# Designing a minibinder against ribosomal protein uS8c

The target is uS8c, a protein of the small subunit of the chloroplast ribosome in flowering plants. The site combines the end of a helix, the loop that follows it and nearby strands, mixing nonpolar side chains with basic ones. All structures and binding outcomes here are predicted by computation, and none comes from an experiment.

Target sequence: MGRRILNDALRTIVNAEKRGKATANLQPVSNVMAEFLRVMKNRGYVKDFQVYDPHRVGKITVELQGRITDCRALMHRKDIKAAEIQEYTTRTLPTRQWGYVVITTPNGVLDHEEAIKQNVGGQVLGFFH

The starting design, a minibinder of 63 residues: GGGDAEEDRLFETFMFFMGLDNAKSPAVRAELRRLWREHQASSSDLERQRLFRRMRAVVEASQ

A model of the two together, with the target as the first chain:
């Protein structure tokens, strides 16, 4: 359920970025979608986002700034231990500074650098760059 | 073995992260896997970037 919805939202963001739009509107919404956006905002890839009324259909408005090349959700389960994260990113990213892998962990949704720092593993959600 | 299955999953993940997963031709995918193995063997960010650019070119030429 949540992975397709998350991936569709991330594709909407990429399409809006490619068209030079100032905002992207996301529906339907999920908690994991808001957490993924928080990670992207903390890394400076989105400017801000606002979550509207979770008791209805729900909507997220994302403020864009043209820094997102691509972002996608992984459509299958991938569990990863803290000790495995460094090698996983080396094997799946083209270079160290290409972008970020997003992982849901017991400490929250984190990018791979923060997950390594906090020494936590979890489930890979996707990536952005 | 188990190592081969894990390597195949990593290759498919790389393809997915890099936006190369829409390359459907078996010949194109075989070339991408060959380049990905060279990418995996490289210790240089410059060489890895060059190999990634070659992978993108292979996909673009096939479309």
């Amino acid at each position: 359920m949540g992975r397709r919805i998350l991936n569709d939202a991330l594709r909407t963001i990429v399409n809006a970025e490619k068209r030079g739009k100032a905002t992207a509107n996301l529906q339907p919404v999920s908690n994991v979608m808001a957490e993924f956006l928080r990670v992207m905002k903390n890394r400076g890839y989105v400017k801000d986002f606002q979550v509207y009324d979770p008791h209805r259909v729900g909507k997220i408005t994302v403020e864009l700034q043209g820094r997102i090349t691509d972002c996608r959700a992984l459509m299958h389960r991938k569990d990863i231990k803290a000790a495995e994260i460094q090698e996983y990113t080396t094997r799946t990213l083209p270079t160290r500074q290409w972008g970020y892998v997003v992982i849901t962990t017991p400490n929250g949704v984190l990018d791979h650098e923060e997950a390594i720092k906090q020494n936590v593993g979890g489930q890979v959600l996707g990536f952005f760059h | 073995g188990g190592g081969d299955a894990e390597e195949d999953r990593l290759f498919e993940t790389f393809m997915f992260f890099m936006g190369l997963d829409n390359a459907k031709s078996p010949a194109v995918r075989a070339e991408l896997r060959r380049l990905w193995r060279e990418h995996q063997a490289s210790s240089s960010d410059l060489e890895r970037q060059r190999l990634f650019r070659r992978m993108r070119a292979v996909v673009e030429a096939s479309q």

The binder's first helix lies across target Tyr88, Arg91, Thr92 and Leu93 and reaches Arg72 and Phe127. Its second and third helices meet the target around Arg91, Pro94 and Trp98. Each mutant carries one edit and is compared with the parent sequence, meaning the best design up to that point.

## Helix 1 against Thr92

The F17E mutant is predicted to bind worse, and the parent sequence stays. Binder Phe17 rests on target Thr92, Leu93 and Phe127, whereas with Glu17 the complex cannot be modelled with confidence. A carboxylate is costly to remove from water, and this largely nonpolar patch probably offers little in return.

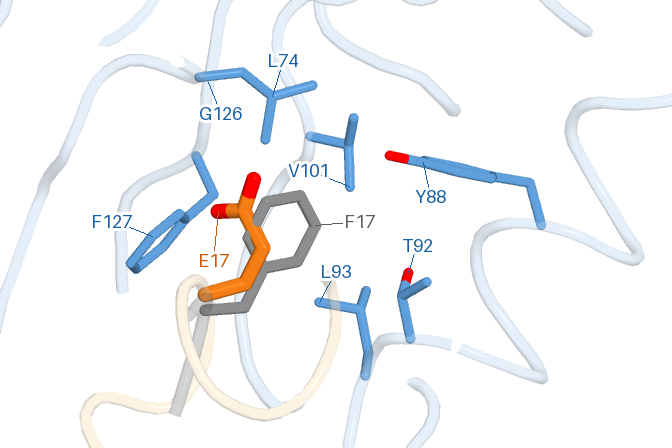
F17E, laid onto the parent's pose, with the old side chain in gray, the new one in orange and target residues, including Thr92, Leu93 and Phe127, in blue. Each close-up shows one of several predicted models, with close polar atoms joined by dashes; some don't hold up in repeat predictions, and the text doesn't count them.

With F14A, predicted affinity rises, and this mutant becomes the parent sequence. Binder Ala14 touches target Thr92 just as Phe14 does. Binder Leu10 now also reaches Thr92 and Thr13 reaches Tyr88, although Met18 loses target Trp98. The small methyl group may let the helix settle more snugly against the target.

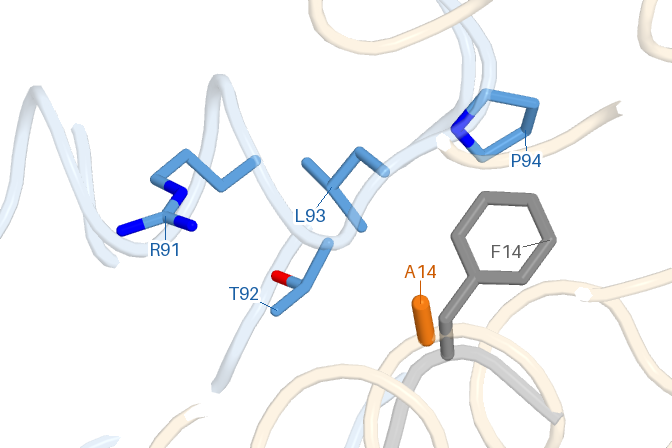
F14A beside target Arg91, Thr92, Leu93 and Pro94.

A14V is computed to be unfavorable, so Ala14 remains. Valine still meets target Thr92, but binder Leu10 loses that residue and Thr13 loses both Thr92 and Tyr88. Since alanine outperforms both valine and phenylalanine, the likely lesson is that extra bulk here hinders the packing of neighboring residues.

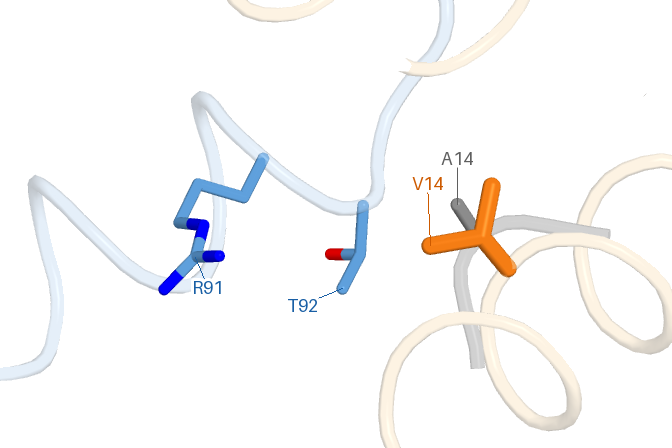
A14V next to target Arg91 and Thr92.

For F17I, predicted affinity falls sharply, and the edit is dropped. In the current parent sequence, binder Phe17 nestles among target Tyr88, Thr92, Leu93, Val101 and Phe127; the mutant has no reliable binding pose. Isoleucine is nonpolar too, so hydrophobicity alone seems insufficient without the ring's reach and flat shape.

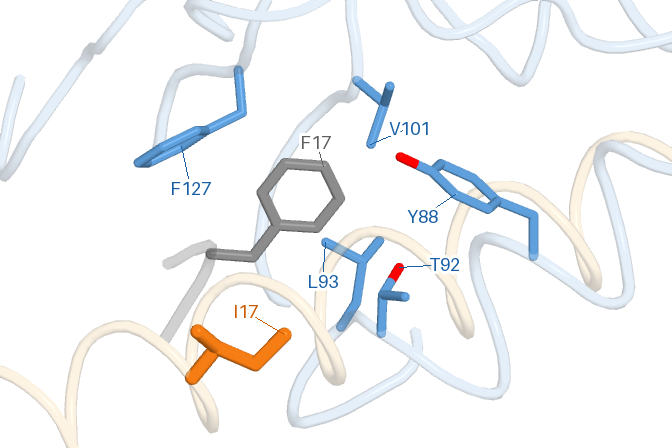
F17I, superimposed on the parent's pose, with target Tyr88, Thr92, Leu93, Val101 and Phe127.

## The margins near Arg91 and His76

Q40N is predicted to improve binding and is carried forward. In helix 2, binder Gln40 both lies against target Arg91 and hydrogen-bonds to it. Asn40, shorter by a methylene group, keeps the packing but gives up the hydrogen bond. That bond appears dispensable, though the contacts do not explain the gain.

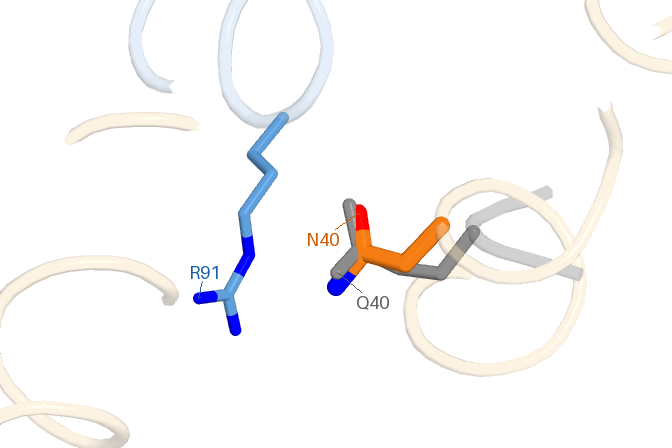
Q40N alongside target Arg91.

The R9L mutant is predicted to bind much worse and is set aside. Binder Arg9, in helix 1, has no consistent partner on the target, yet with Leu9 no trustworthy pose emerges. The contacts give no explanation. One possibility is that the arginine supports the binder's own structure, or that an exposed leucine encourages competing orientations.

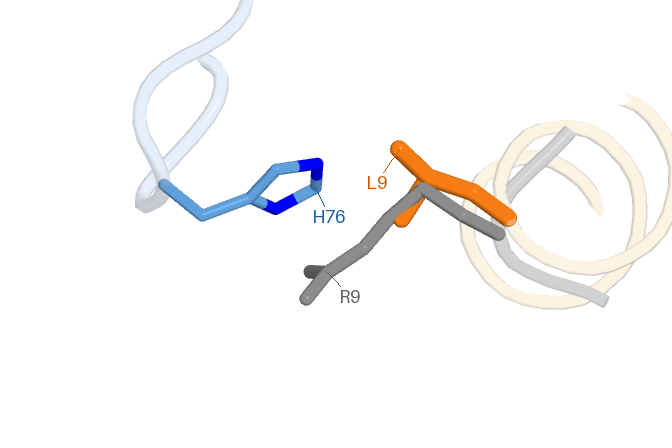
R9L, placed on the parent's pose, with target His76.

## Helix 1 between Phe127 and Pro94

F17L is computed to be strongly unfavorable, leaving the parent sequence unchanged. Binder Leu17 keeps target Thr92 and Phe127 but loses Tyr88, Leu93 and Val101, all of which Phe17 touches. A salt bridge appears between binder Glu6 and target Lys78 without making up the difference. Leucine suits helices well, so the problem is more plausibly incomplete filling of the pocket.

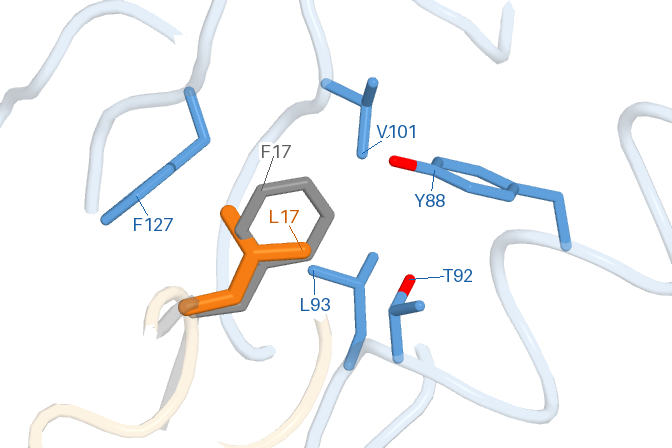
F17L among target Tyr88, Thr92, Leu93, Val101 and Phe127.

When F17I is tried on the parent sequence that now contains Asn40, predicted affinity is again far lower, and Phe17 stays. The ring's packing from target Tyr88 across to Phe127 once more gives way to an uncertain pose. The edit in helix 2 has not made this position more tolerant.

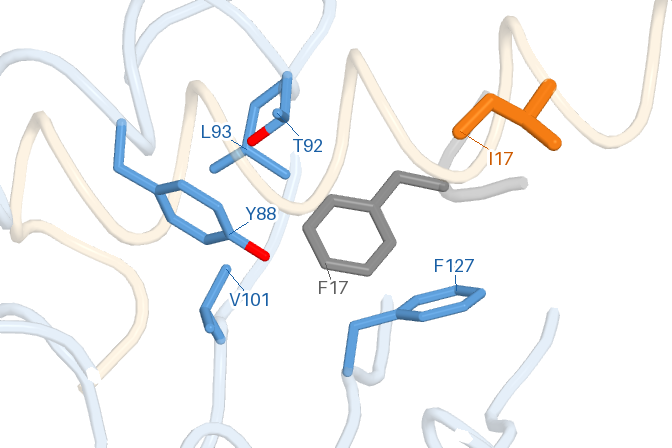
F17I, overlaid on the pose of the Asn40 parent, with target Tyr88, Thr92, Leu93, Val101 and Phe127.

F17N is predicted to impair binding severely and is discarded. No dependable pose is found with a small polar amide in place of the ring that meets target Leu93, Val101 and Phe127. Charged, polar and aliphatic replacements have now all fared worse, suggesting that this pocket needs both the size and the nonpolar surface of phenylalanine.

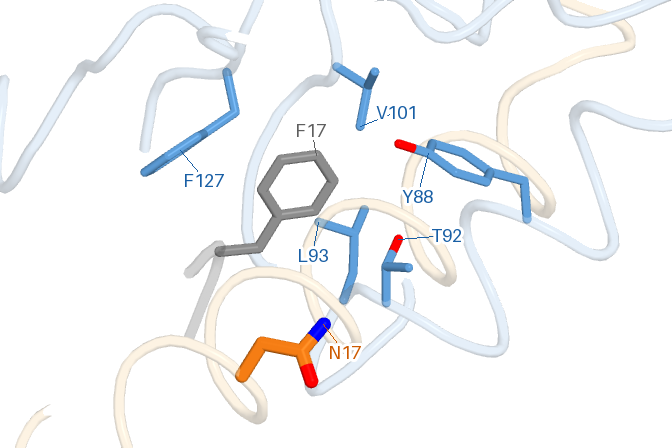
F17N, set onto the parent's pose, with target Tyr88, Thr92, Leu93, Val101 and Phe127.

M18F leaves predicted affinity about the same, so Met18 is retained. Binder Met18 touches target Pro94, and Phe18 adds Thr92 and Leu93. Elsewhere, binder Glu6 pairs with target Lys78, while Asp45 meets Thr95 and hydrogen-bonds to the backbone of Arg96. However, binder Phe16 loses target Ala73 and Phe17 loses Tyr88, so the gains and losses may cancel.

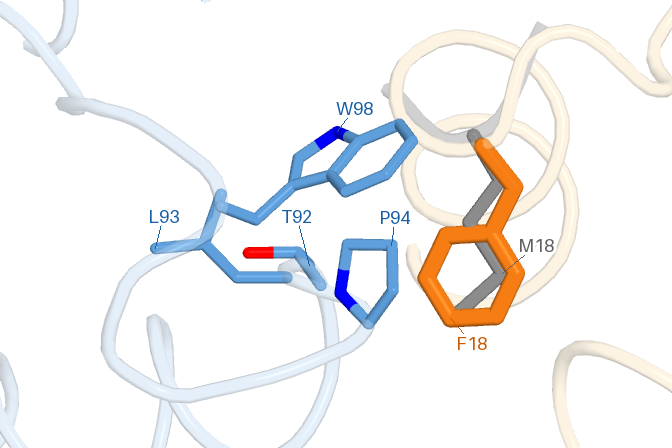
M18F near target Thr92, Leu93, Pro94 and Trp98.

## The Pro94 loop and the Arg72 strand

Predicted affinity is lower for H39F, and the edit is not kept. Binder His39, in helix 2, leans on target Pro94 and hydrogen-bonds to its backbone. Phe39 preserves the packing but has no polar atom in its side chain to make the bond. Binder Arg48 also loses its hydrogen bond to the backbone of target Leu93. This stretch of backbone seems to want a hydrogen-bond donor.

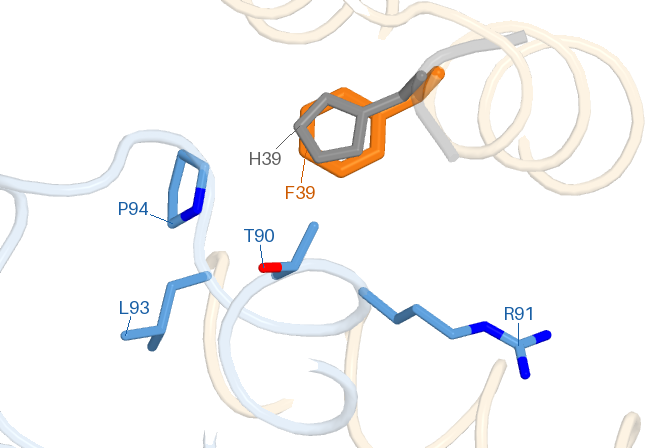
H39F facing target Thr90, Arg91, Leu93 and Pro94.

The F16Y mutant is predicted to bind better and takes over as the parent sequence. Binder Phe16 lies against target Arg72, Ala73, Leu74 and Phe127, and its backbone hydrogen-bonds to Arg72. Tyr16 loses that bond but keeps the packing and gains a hydrogen bond to the backbone of Ala73. The added hydroxyl probably helps by finding a polar partner at the edge of the ring's nonpolar seat.

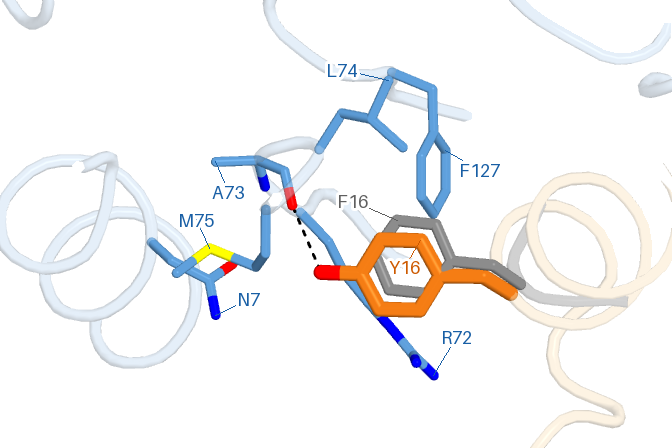
F16Y with target Arg72, Ala73, Leu74 and Phe127.

With Y16A, predicted affinity falls, so Tyr16 is kept. Binder Ala16 only grazes target Arg72 and Phe127, giving up the packing on Ala73 and Leu74 and the hydrogen bond to Ala73. Binder Phe17 gains a backbone hydrogen bond to target His129 but loses Tyr88. Unlike position 14, this position appears to need a large side chain to reach its partners.

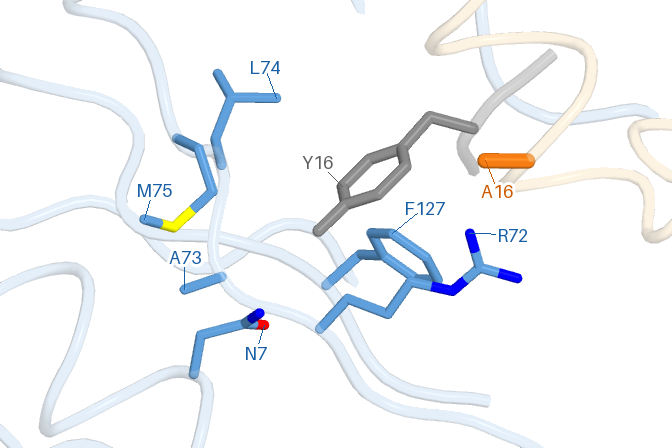
Y16A opposite target Arg72, Ala73, Leu74 and Phe127.

## The surface from Tyr88 to Pro94

L10E is predicted to impair binding and is not adopted. Binder Leu10 covers target Tyr88 and Arg91, while Glu10 exchanges that packing for a salt bridge with Arg91. The salt bridge between binder Asp45 and target Arg96 also disappears. Arginine offers a hydrocarbon stem as well as a charge, and covering it together with the tyrosine ring is probably worth more than the new ion pair.

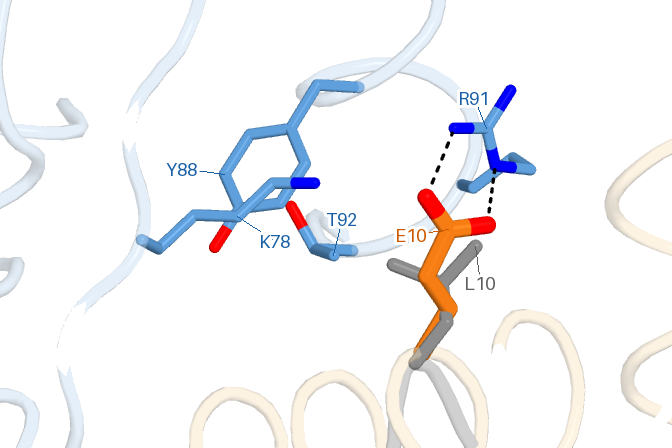
L10E close to target Lys78, Tyr88, Arg91 and Thr92.

H39K is computed to be favorable and enters the parent sequence. Binder Lys39 still rests on target Pro94, but it hydrogen-bonds to the backbone of Thr90 and Leu93, where His39 bonds to that of Pro94. The gain comes despite losses: binder Phe17 leaves target Tyr88, Asp45 loses its salt bridge with Arg96, and Arg48 loses its bond to Leu93 and sits near the like-charged Arg96. Lysine's flexible, positive tip plausibly suits the carbonyls at the end of the target helix, consistent with the poorer result for phenylalanine, which cannot donate to them.

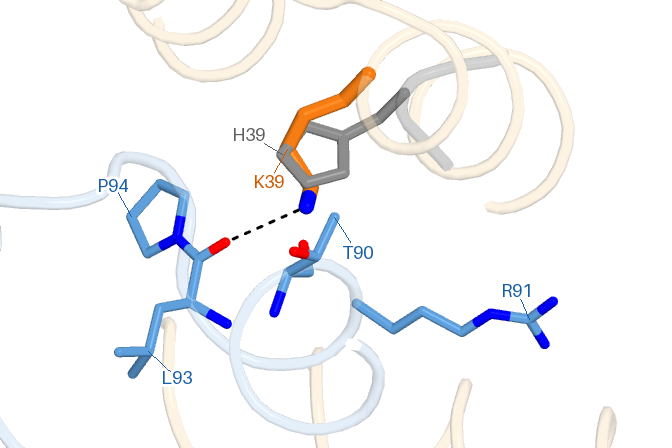
H39K beside target Thr90, Arg91, Leu93 and Pro94.

M18A makes no appreciable difference to predicted affinity, and the parent sequence keeps Met18. Methionine here contacts target Leu93 and Pro94, whereas alanine merely brushes Pro94 and Trp98. Binder Lys39 adds a hydrogen bond to the backbone of target Arg91, which may offset the loss. With phenylalanine also neutral, this position seems tolerant of size.

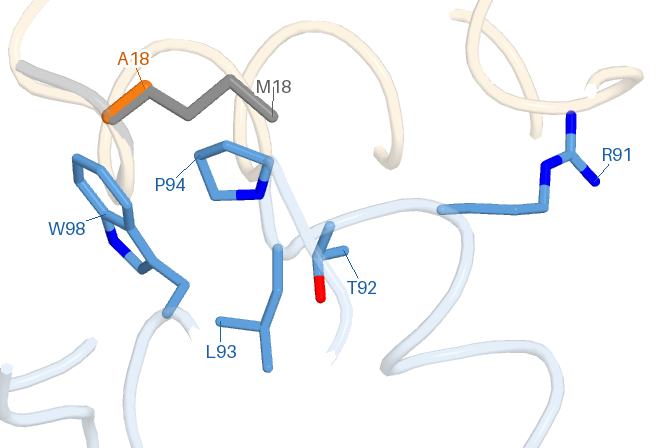
M18A with target Leu93, Pro94 and Trp98.

## The interface as a whole

The best design carries F14A, F16Y, H39K and Q40N. It is predicted to bind far better than the starting design, and its interface is modelled with confidence.

Final sequence: GGGDAEEDRLFETAMYFMGLDNAKSPAVRAELRRLWREKNASSSDLERQRLFRRMRAVVEASQ

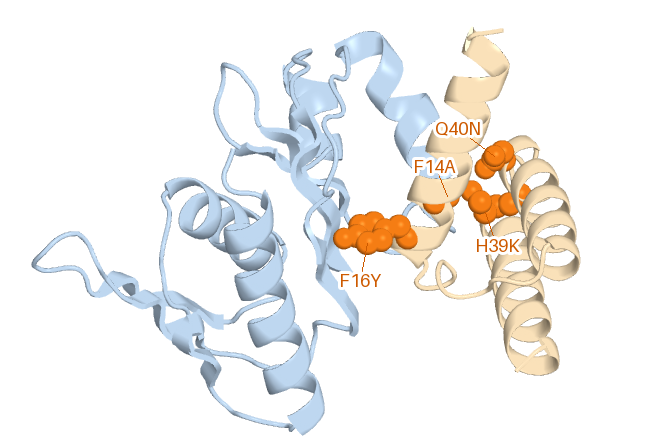
The final complex, with the target in pale blue, the binder in pale orange and the side chains that differ from the start as orange spheres.

The predictions favor a first helix anchored by neighboring aromatic residues. Binder Phe17, against target Thr92 and Phe127, outperforms every replacement tried. Position 16 does best with tyrosine, whose ring lies on target Arg72, Leu74 and Phe127 while it hydrogen-bonds to the backbone of Ala73. Position 14 favors little bulk against Thr92, and position 10 favors nonpolar leucine over Tyr88 and Arg91. Position 18 accepts small and large nonpolar side chains alike.

In helix 2, the models prefer a donor at position 39, especially lysine, for the target backbone at Thr90 and Leu93, and asparagine over glutamine at position 40. The final model also has salt bridges from binder Glu6, Glu7 and Asp21 to target Lys78, Arg91 and Arg72, respectively, and binder Phe52 against target Pro94 and Trp98, although no mutant tests these positions.

The predictions argue against removing either aromatic anchor, crowding position 14, putting an acid at position 10 or leaving position 39 without a donor. They also disfavor leucine in place of binder Arg9, even though that arginine makes no lasting contact with the target.